# Interface mutations in a nanobody against carboxyvinyl-carboxyphosphonate phosphorylmutase

The starting design was a 123-residue nanobody (VHH), modelled against carboxyvinyl-carboxyphosphonate phosphorylmutase from Pseudomonadota with CDR3 supplying most of the interface. Residues are numbered sequentially along each chain, not by an antibody scheme.

Target sequence: MTQVEKAIRFKQLHQKGAPLVLYNIWDAGGAKALAEAGASAVATGSWSVAAAHGYPDGEAIPLDLALSVVERICATVNLPVTVDFEGGYATEPSEVAENTRKVIRAGAVGINFEDRIVNGKGLHKVEAQVARIKAIRATAEEEGVPLFINARTDLFLSAKPDDHADLVSDALTREAAYAAAGADGFFVPGLTDHDLIRQITEAASLPVNVMMRGALETVADATATGAARASFGPAPYARYLSDLQAAYMEATKPA

Starting design: EVQLVESGGGLVQAGGSLRLFCAASGFTVDNYWMAWLRQAPGKRREWVATITYYDDTYYADSVKDRFTISRDNAKNTVSLQMNSLKPEDTAIYFCARGHRDLEVDIVHAADYWGQGTQVTVSS

Here is the predicted structure of the unmutated complex.
């Protein structure tokens, strides 16, 4: 498959009732293992990629190093690859767009792009994030790849669960604005209340991505909410580290 | 640069109390989930307590009702009040900064932790 064919297929995989499941990986070996297990697409996790290379989260891993990981994943599997791009490694729309060009040229067909001010406080204002998404969309059109822009809002990660109901209206305002700016998906990590997710999936124009944790215990839970995509964020890498430690402790156990 | 410096450890008799402190620099503690972890010799690092950036607190079952985590935003510190100490609480205690996207009790989600402070509980 060409990159364009992968991008088209990746978008088609986002379906209510049969959500795309993305078990986040951090290297080409993991991507190969998931391809062999029958995965339809692969996704990086930003913390997982950074931690695997000895960097903290928050755009601390050099972009060129993170892109070399993406390039190796894309070269190793014949699947659509989406990248957790955090805040795009820049504030200004033109710089975000140029960084996105590098992601596309590494072979990726999608990005998660968040509205949190990375290494700062709060979220970008709606208008500022819209300008950044528009610049990404324009760059993807110039490159000739229909890049899947999964617009992530950190509204629910920034508030305690008891306050989440009060944020649904704000999330829908952002969803509508991001959709009009050229996003292809809407990602609401931190929101796990089934009824609140359903309110979003029923009103949103875009396929909705949820992150599995807490009350979202199984893919069936995500399916019931009307989500079109379920991902696992940093949890797969955390589990891998726990399993690695357990194996080491067992192997070095005194007789 | 992000730094976490633990203090307040020492030797204490069973049934006693101790208060640990964590001084943070390079970030503000009210922007992250902050946690205490501990590690006894030859054992895995285990989760003890978490305080979220919205002030909810969570505790491992083994320390619940005996330990209290708190945060002082003005001093940029996190503390752990440890009461009714038992010999099994003997460990190096680490202050850790949690990942924004993970549950508070996931040991391996911390992206920074300090050098630790030794707590020894004698019988």
């Amino acid at each position: 498959m060409t990159q364009v064919e992968k991008a088209i297929r990746f978008k088609q995989l986002h379906q209510k009732g049969a959500p795309l499941v993305l078990y986040n990986i951090w290297d080409a070996g993991g991507a190969k293992a998931l391809a062999e297990a029958g995965a339809s697409a692969v996704a990086t996790g930003s913390w997982s990629v950074a931690a695997a290379h000895g960097y903290p989260d928050g755009e601390a891993i050099p972009l060129d190093l993170a892109l070399s990981v993406v390039e190796r994943i894309c070269a190793t599997v014949n699947l659509p690859v989406t990248v957790d791009f955090e805040g795009g490694y820049a504030t200004e729309p033109s710089e975000v767009a140029e960084n996105t060009r590098k992601v596309i040229r590494a072979g990726a067909v999608g990005i998660n792009f968040e509205d949190r001010i990375v290494n700062g406080k709060g979220l970008h204002k709606v208008e500022a994030q819209v300008a950044r998404i528009k610049a990404i969309r324009a760059t993807a059109e110039e490159e000739g790849v229909p890049l899947f822009i999964n617009a992530r809002t950190d509204l629910f990660l920034s508030a305690k669960p008891d306050d989440h109901a009060d944020l649904v209206s704000d999330a829908l305002t952002r969803e509508a604005a991001y959709a009009a700016a050229g996003a292809d998906g809407f990602f609401v990590p931190g929101l796990t209340d089934h009824d609140l997710i359903r309110q979003i999936t029923e009103a949103a124009s875009l396929p909705v991505n949820v992150m599995m944790r807490g009350a979202l215990e199984t893919v069936a839970d995500a399916t019931a909410t009307g989500a079109a995509r379920a991902s696992f964020g940093p949890a797969p890498y955390a589990r891998y580290l726990s399993d690695l430690q357990a194996a080491y402790m067992e192997a070095t156990k005194p007789a | 640069e992000v730094q976490l410096v633990e203090s307040g450890g020492g030797l204490v008799q069973a049934g006693g109390s101790l208060r640990l402190f964590c001084a943070a620099s390079g970030f503000t503690v009210d922007n992250y989930w902050m946690a205490w972890l501990r590690q006894a010799p030859g054992k895995r690092r285990e989760w003890v307590a978490t305080i979220t950036y919205y002030d909810d607190t969570y505790y491992a079952d083994s320390v619940k009702d005996r330990f209290t985590i708190s945060r002082d935003n003005a001093k940029n510190t996190v503390s752990l009040q440890m009461n009714s100490l038992k010999p099994e609480d003997t460990a190096i205690y680490f202050c850790a900064r949690g990942h924004r996207d993970l549950e508070v009790d996931i040991v391996h989600a911390a992206d920074y932790w300090g050098q630790g402070t030794q707590v020894t509980v004698s019988s």

In CDR3, H99 lay against target W47, D57 and P234, D101 formed a salt bridge with target R152, and H108 rested on the target helix bearing A238, S242 and Q245. In CDR2, Y53 and Y54 covered the target stretch from L157 to P161, while D30 of CDR1 paired with target K121. All structures and mutational effects were computed, and none was measured. Each round modified the best design so far, termed the reference.

## Round 1: D101E

In the prediction, the D101E variant looked like a better binder than the starting design and became the reference. Glutamate kept the aspartate's salt bridge with target R152, its packing against M211 and P234, and its backbone hydrogen bond to R213. Binder framework residue R44 also gained contact with target M249. The extra methylene may have let the acid reach its partner more comfortably, although the contacts at this position did not show why it helped.

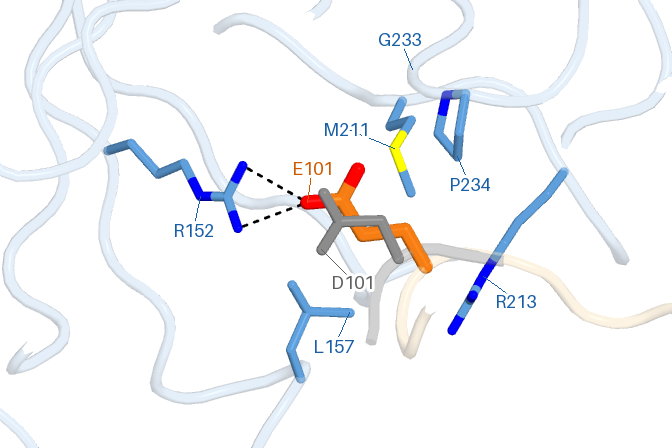
D101E, with the old side chain in gray, the new one in orange, and target residues including R152, M211, R213 and P234 in blue. Each close-up shows one of several predicted models, with close polar atoms joined by dashes; some don't hold up in repeat predictions, and the text doesn't count them.

## Round 2: H99L/A109W

For the H99L/A109W variant, predicted affinity fell sharply, and the reference was retained. In CDR3, H99 had hydrogen-bonded to target D57, and both H99 and A109 had leaned on target W47. The variant could not be placed reliably on the target, so its contacts were unknown. Leucine cannot supply that hydrogen bond and tryptophan may have crowded the site, but the two effects were not separated.

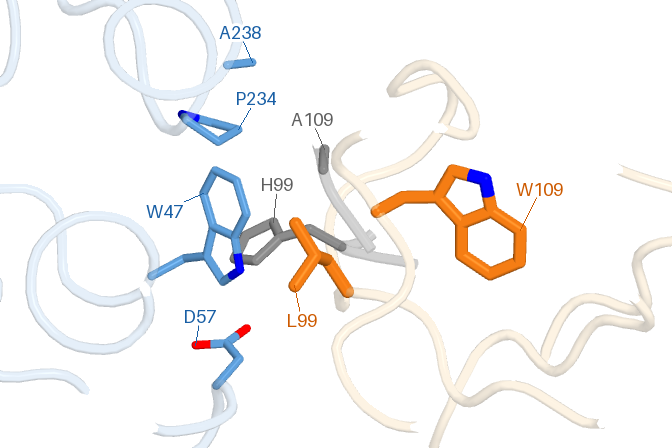
H99L/A109W with target W47, D57, P234 and A238.

## Round 3: H108Q

When H108Q was introduced, the modelled complex was tighter, and the mutation was carried forward. In the reference, this CDR3 histidine contacted only target S242. Glutamine lay along target A238, L241 and S242 and hydrogen-bonded to Q245, while binder R100 and L102 gained backbone hydrogen bonds to target R213. A flexible chain ending in an amide appeared to suit this partly apolar, partly polar helix face.

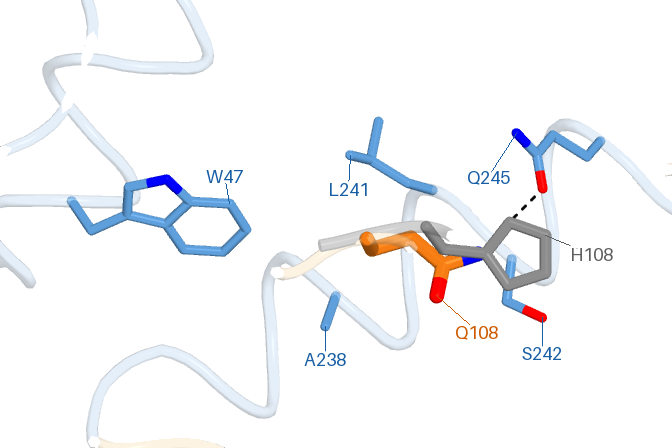
H108Q beside target A238, L241, S242 and Q245.

## Round 4: D30S/Y54S

Computed binding with D30S/Y54S worsened greatly, and the pair was discarded. In CDR1, serine lost the salt bridge to target K121 and found no stable replacement. In CDR2, the tyrosine had covered target A159 and K160, whereas serine only grazed K160. Losing either the charge pair or the aromatic surface could have caused the decline.

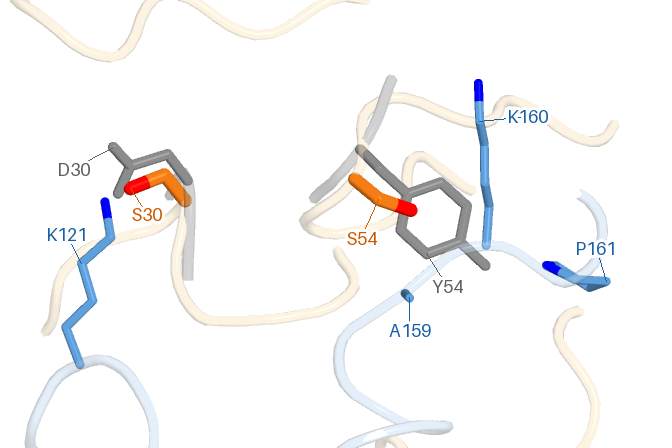
D30S/Y54S with target K121, A159, K160 and P161.

## Round 5: E101R

The E101R variant was predicted to be a far worse binder than the reference and was rejected. Glutamate had paired with target R152 and packed against M211 and P234, but with arginine no dependable binding mode emerged. The charge reversal probably replaced attraction to target R152 with repulsion, while also adding bulk.

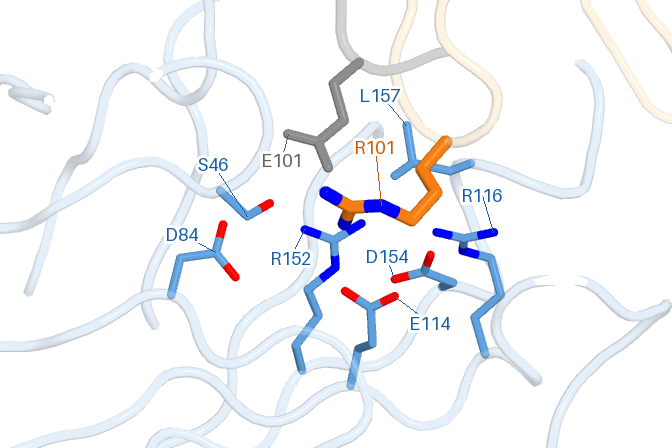
E101R, laid onto the earlier design's pose, among target residues including R116, R152, D154 and L157.

## Round 6: H99N/Q108L

For H99N/Q108L, expected affinity dropped, so the reference stood. Binder N99 still touched target W47 and D57 but lacked the histidine's hydrogen bond to D57 and its contact with P234. Binder L108 remained against target A238 and S242 but lost L241 and the hydrogen bond to Q245. Other contacts shifted, with binder R100 gaining a salt bridge to target D57 and losing its backbone bond to R213. Each mutation removed a hydrogen bond, so either may have contributed.

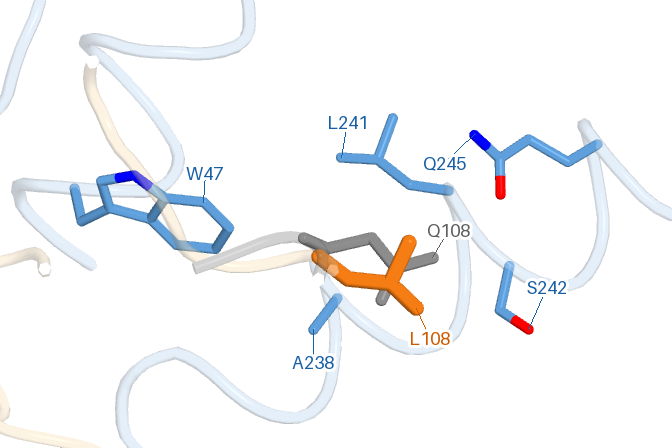
Q108L with target A238, L241, S242 and Q245.

## Round 7: Y53D/V104P

With Y53D/V104P introduced, the complex was predicted to be tighter, and both mutations entered the reference. The contacts did not explain this. Y53 of CDR2 had packed against target L157 and S158 and hydrogen-bonded to their backbone, whereas aspartate scarcely reached L157. Binder H99 also lost contact with target P234. Position 104 of CDR3 made no lasting target contact as either residue. Proline may have stiffened the loop favorably, but it was not tested alone.

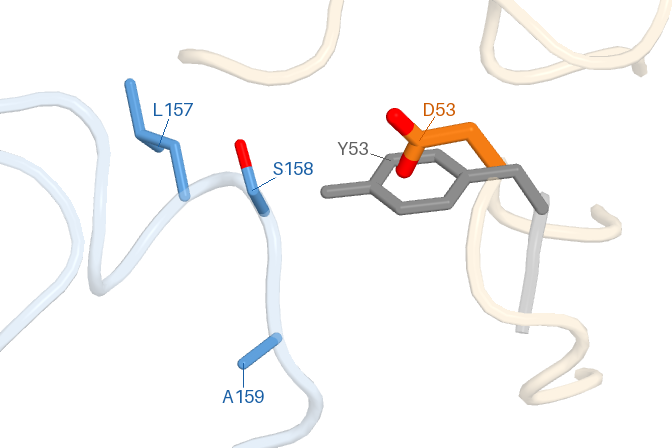
Y53D near target L157, S158 and A159.

## Round 8: D56S/D111E

Modelled binding with D56S/D111E improved, and this variant became the reference. In CDR2, D56 had rested against target K160, which serine only brushed. In CDR3, E111 preserved the contact with target P56 and added a hydrogen bond to the backbone of D57. Elsewhere, binder E103 exchanged a hydrogen bond to target G214 for a salt bridge with R213. Binder H99 and A109 regained packing, while L102 and Y112 lost some. The benefit may have come from this wider adjustment and could not be assigned to either mutation.

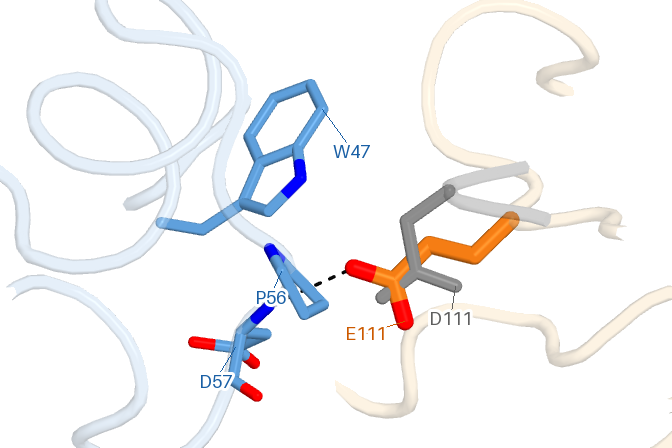
D111E beside target W47, P56 and D57.

## Round 9: Q108Y/E111D

In the model, Q108Y/E111D looked like a much poorer binder than the reference and was set aside. Tyrosine touched only target S242, giving up A238, L241 and the hydrogen bond to Q245. Binder D111 retained the glutamate's contacts and added a hydrogen bond to target W47, while binder E103 lost its salt bridge. These changes suggested that the large ring fitted the helix poorly, although a cost from restoring aspartate could not be excluded.

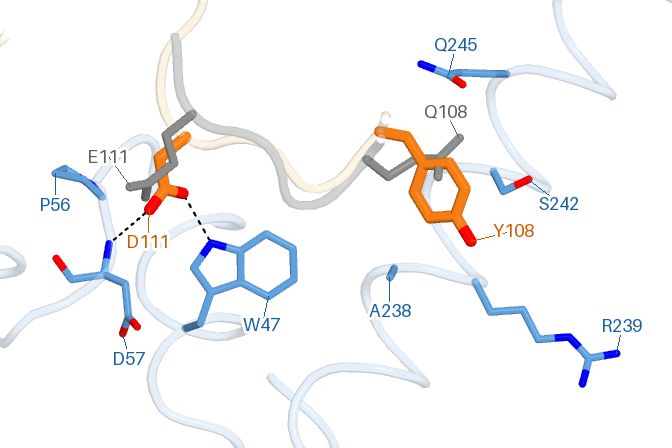
Q108Y/E111D with target residues including W47, P56, D57, S242 and Q245.

## Round 10: W33D/Y54W

For the W33D/Y54W variant, computed affinity declined, and neither mutation was kept. W33 of CDR1 had made marginal contact with target R213, and aspartate made none that persisted. Binder W54 covered target S158, A159 and K160 just as tyrosine had. The contacts offered little explanation, though W33 may have helped support the binder's own loops.

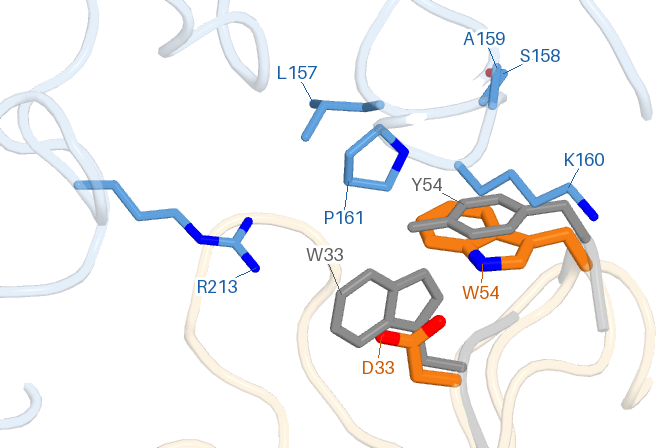
W33D/Y54W with target L157 to P161 and R213.

## Round 11: E101I

When E101I was introduced, the predicted complex was much weaker, and glutamate was retained. Isoleucine packed against the same target residues, L157, M211 and P234, and made a backbone hydrogen bond to R213, but it could not form the salt bridge with R152. Together with the aspartate and arginine variants, this single mutation implied that the position needed a negative charge, for which packing was no substitute.

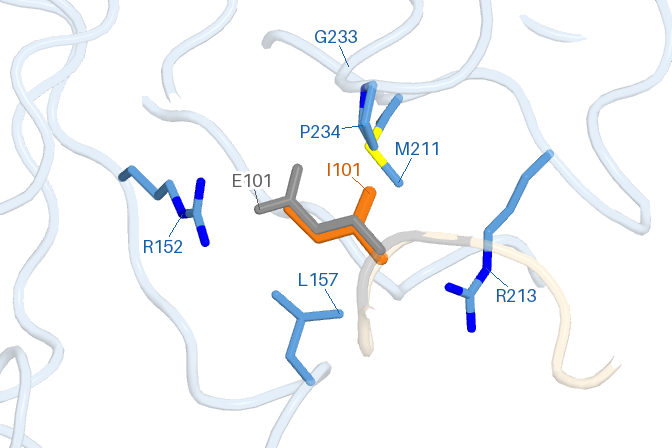
E101I among target R152, L157, M211, R213 and P234.

## Round 12: Y32F/R100K

Predicted binding with Y32F/R100K deteriorated markedly, leaving the reference unchanged. Removing the hydroxyl from Y32 in CDR1 eliminated a hydrogen bond to target N119. Binder K100 kept the contacts with target L157 and R213 but no longer lay against R116, and binder E103 lost its salt bridge. Any relief from separating the like charges of binder R100 and target R116 was apparently outweighed, though the responsible mutation was not isolated.

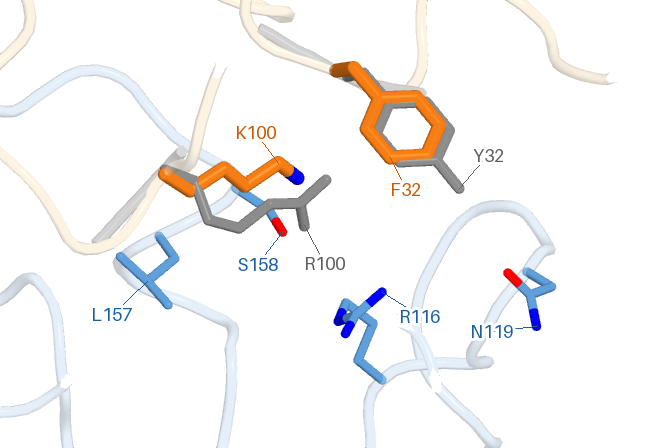
Y32F/R100K with target R116, N119, L157 and S158.

## Round 13: N31S/S56A

The N31S/S56A variant was computed to bind about as well as the reference and was not adopted. N31 of CDR1 had hydrogen-bonded to the backbone of target G120 and touched K121, whereas serine bonded through its own backbone to target R116. In CDR2, alanine lost a glancing contact with target K160. Both positions seemed to tolerate these small residues, unless opposing effects cancelled.

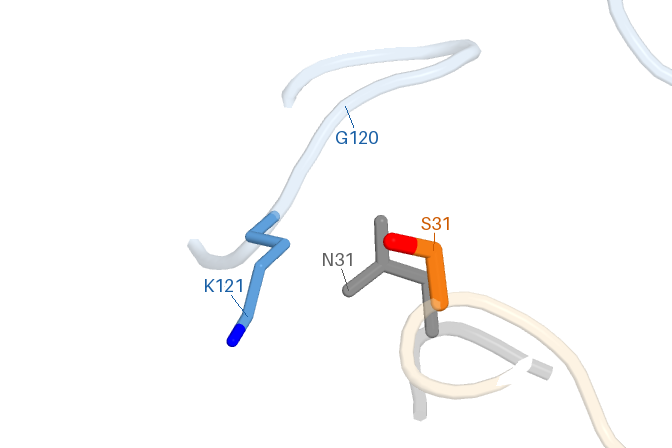
N31S beside target G120 and K121.

## Round 14: E103W

For E103W, modelled affinity fell below that of the reference, and the mutation was dropped. The CDR3 glutamate had formed a salt bridge with target R213, which tryptophan hardly contacted. Binder E101 gained a backbone hydrogen bond to that arginine, but this apparently did not make up for the lost charge pair.

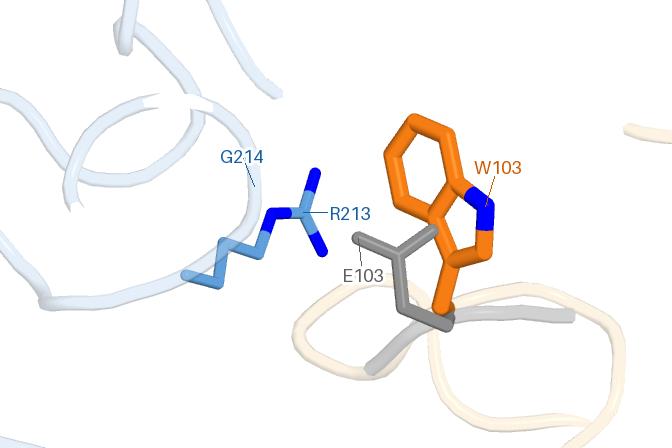
E103W with target R213 and G214.

## Round 15: E103Y

On introduction of E103Y, the computed complex was weaker, and the reference was kept. Unlike tryptophan, tyrosine settled against target R213 and G214 and hydrogen-bonded to the G214 backbone. Both aromatic residues removed the salt bridge and both fared worse, suggesting that charge mattered more here than added contact surface.

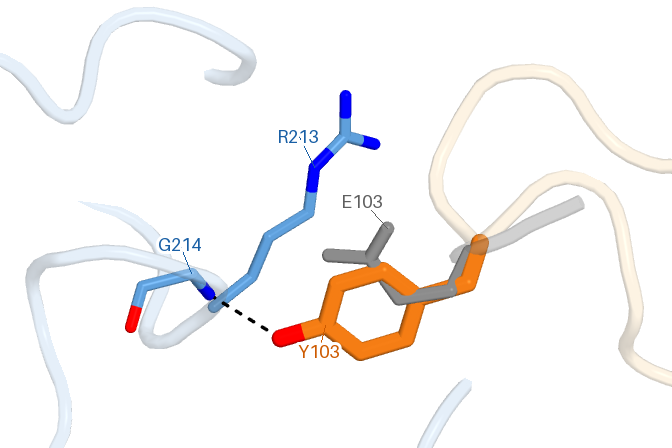
E103Y beside target R213 and G214.

## The final design and the target's preferences

The best design was the round 8 variant, carrying Y53D/D56S/D101E/V104P/H108Q/D111E. It was predicted to bind far better than the starting design, and its interface was modelled with confidence.

Final design: EVQLVESGGGLVQAGGSLRLFCAASGFTVDNYWMAWLRQAPGKRREWVATITDYDSTYYADSVKDRFTISRDNAKNTVSLQMNSLKPEDTAIYFCARGHRELEPDIVQAAEYWGQGTQVTVSS

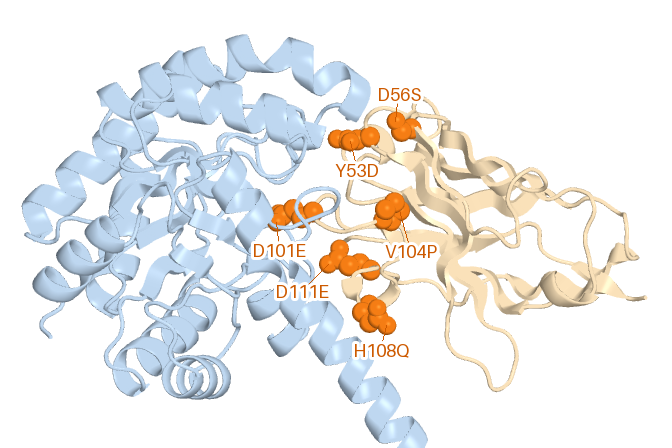
The final complex, with the target in pale blue, the binder in pale orange, and side chains that differ from the start as orange spheres.

The predictions favored a CDR3 that presented acids to the target's arginines. Single mutations gave the clearest support for glutamate at binder position 101, facing target R152, and at 103, facing target R213. They also favored glutamine at binder position 108, which lay along the target helix and hydrogen-bonded to Q245.

Paired mutations gave less direct support for keeping binder H99 and a small residue at 109 beside target W47, binder D30 opposite target K121, and an aromatic residue at binder position 54 over target S158 to K160. The same caution applied to retaining binder Y32, W33 and R100. Binder D53 with P104, and S56 with E111, were favored only as pairs.

Among single mutations, the predictions weighed most heavily against a positive or hydrophobic residue at binder position 101, followed by aromatic residues at 103. They also disfavored pairs that removed the side-chain hydrogen bonds at binder positions 32, 99 or 108. Overall, the modelled site rewarded matched charges and well-placed polar groups over added hydrophobic bulk.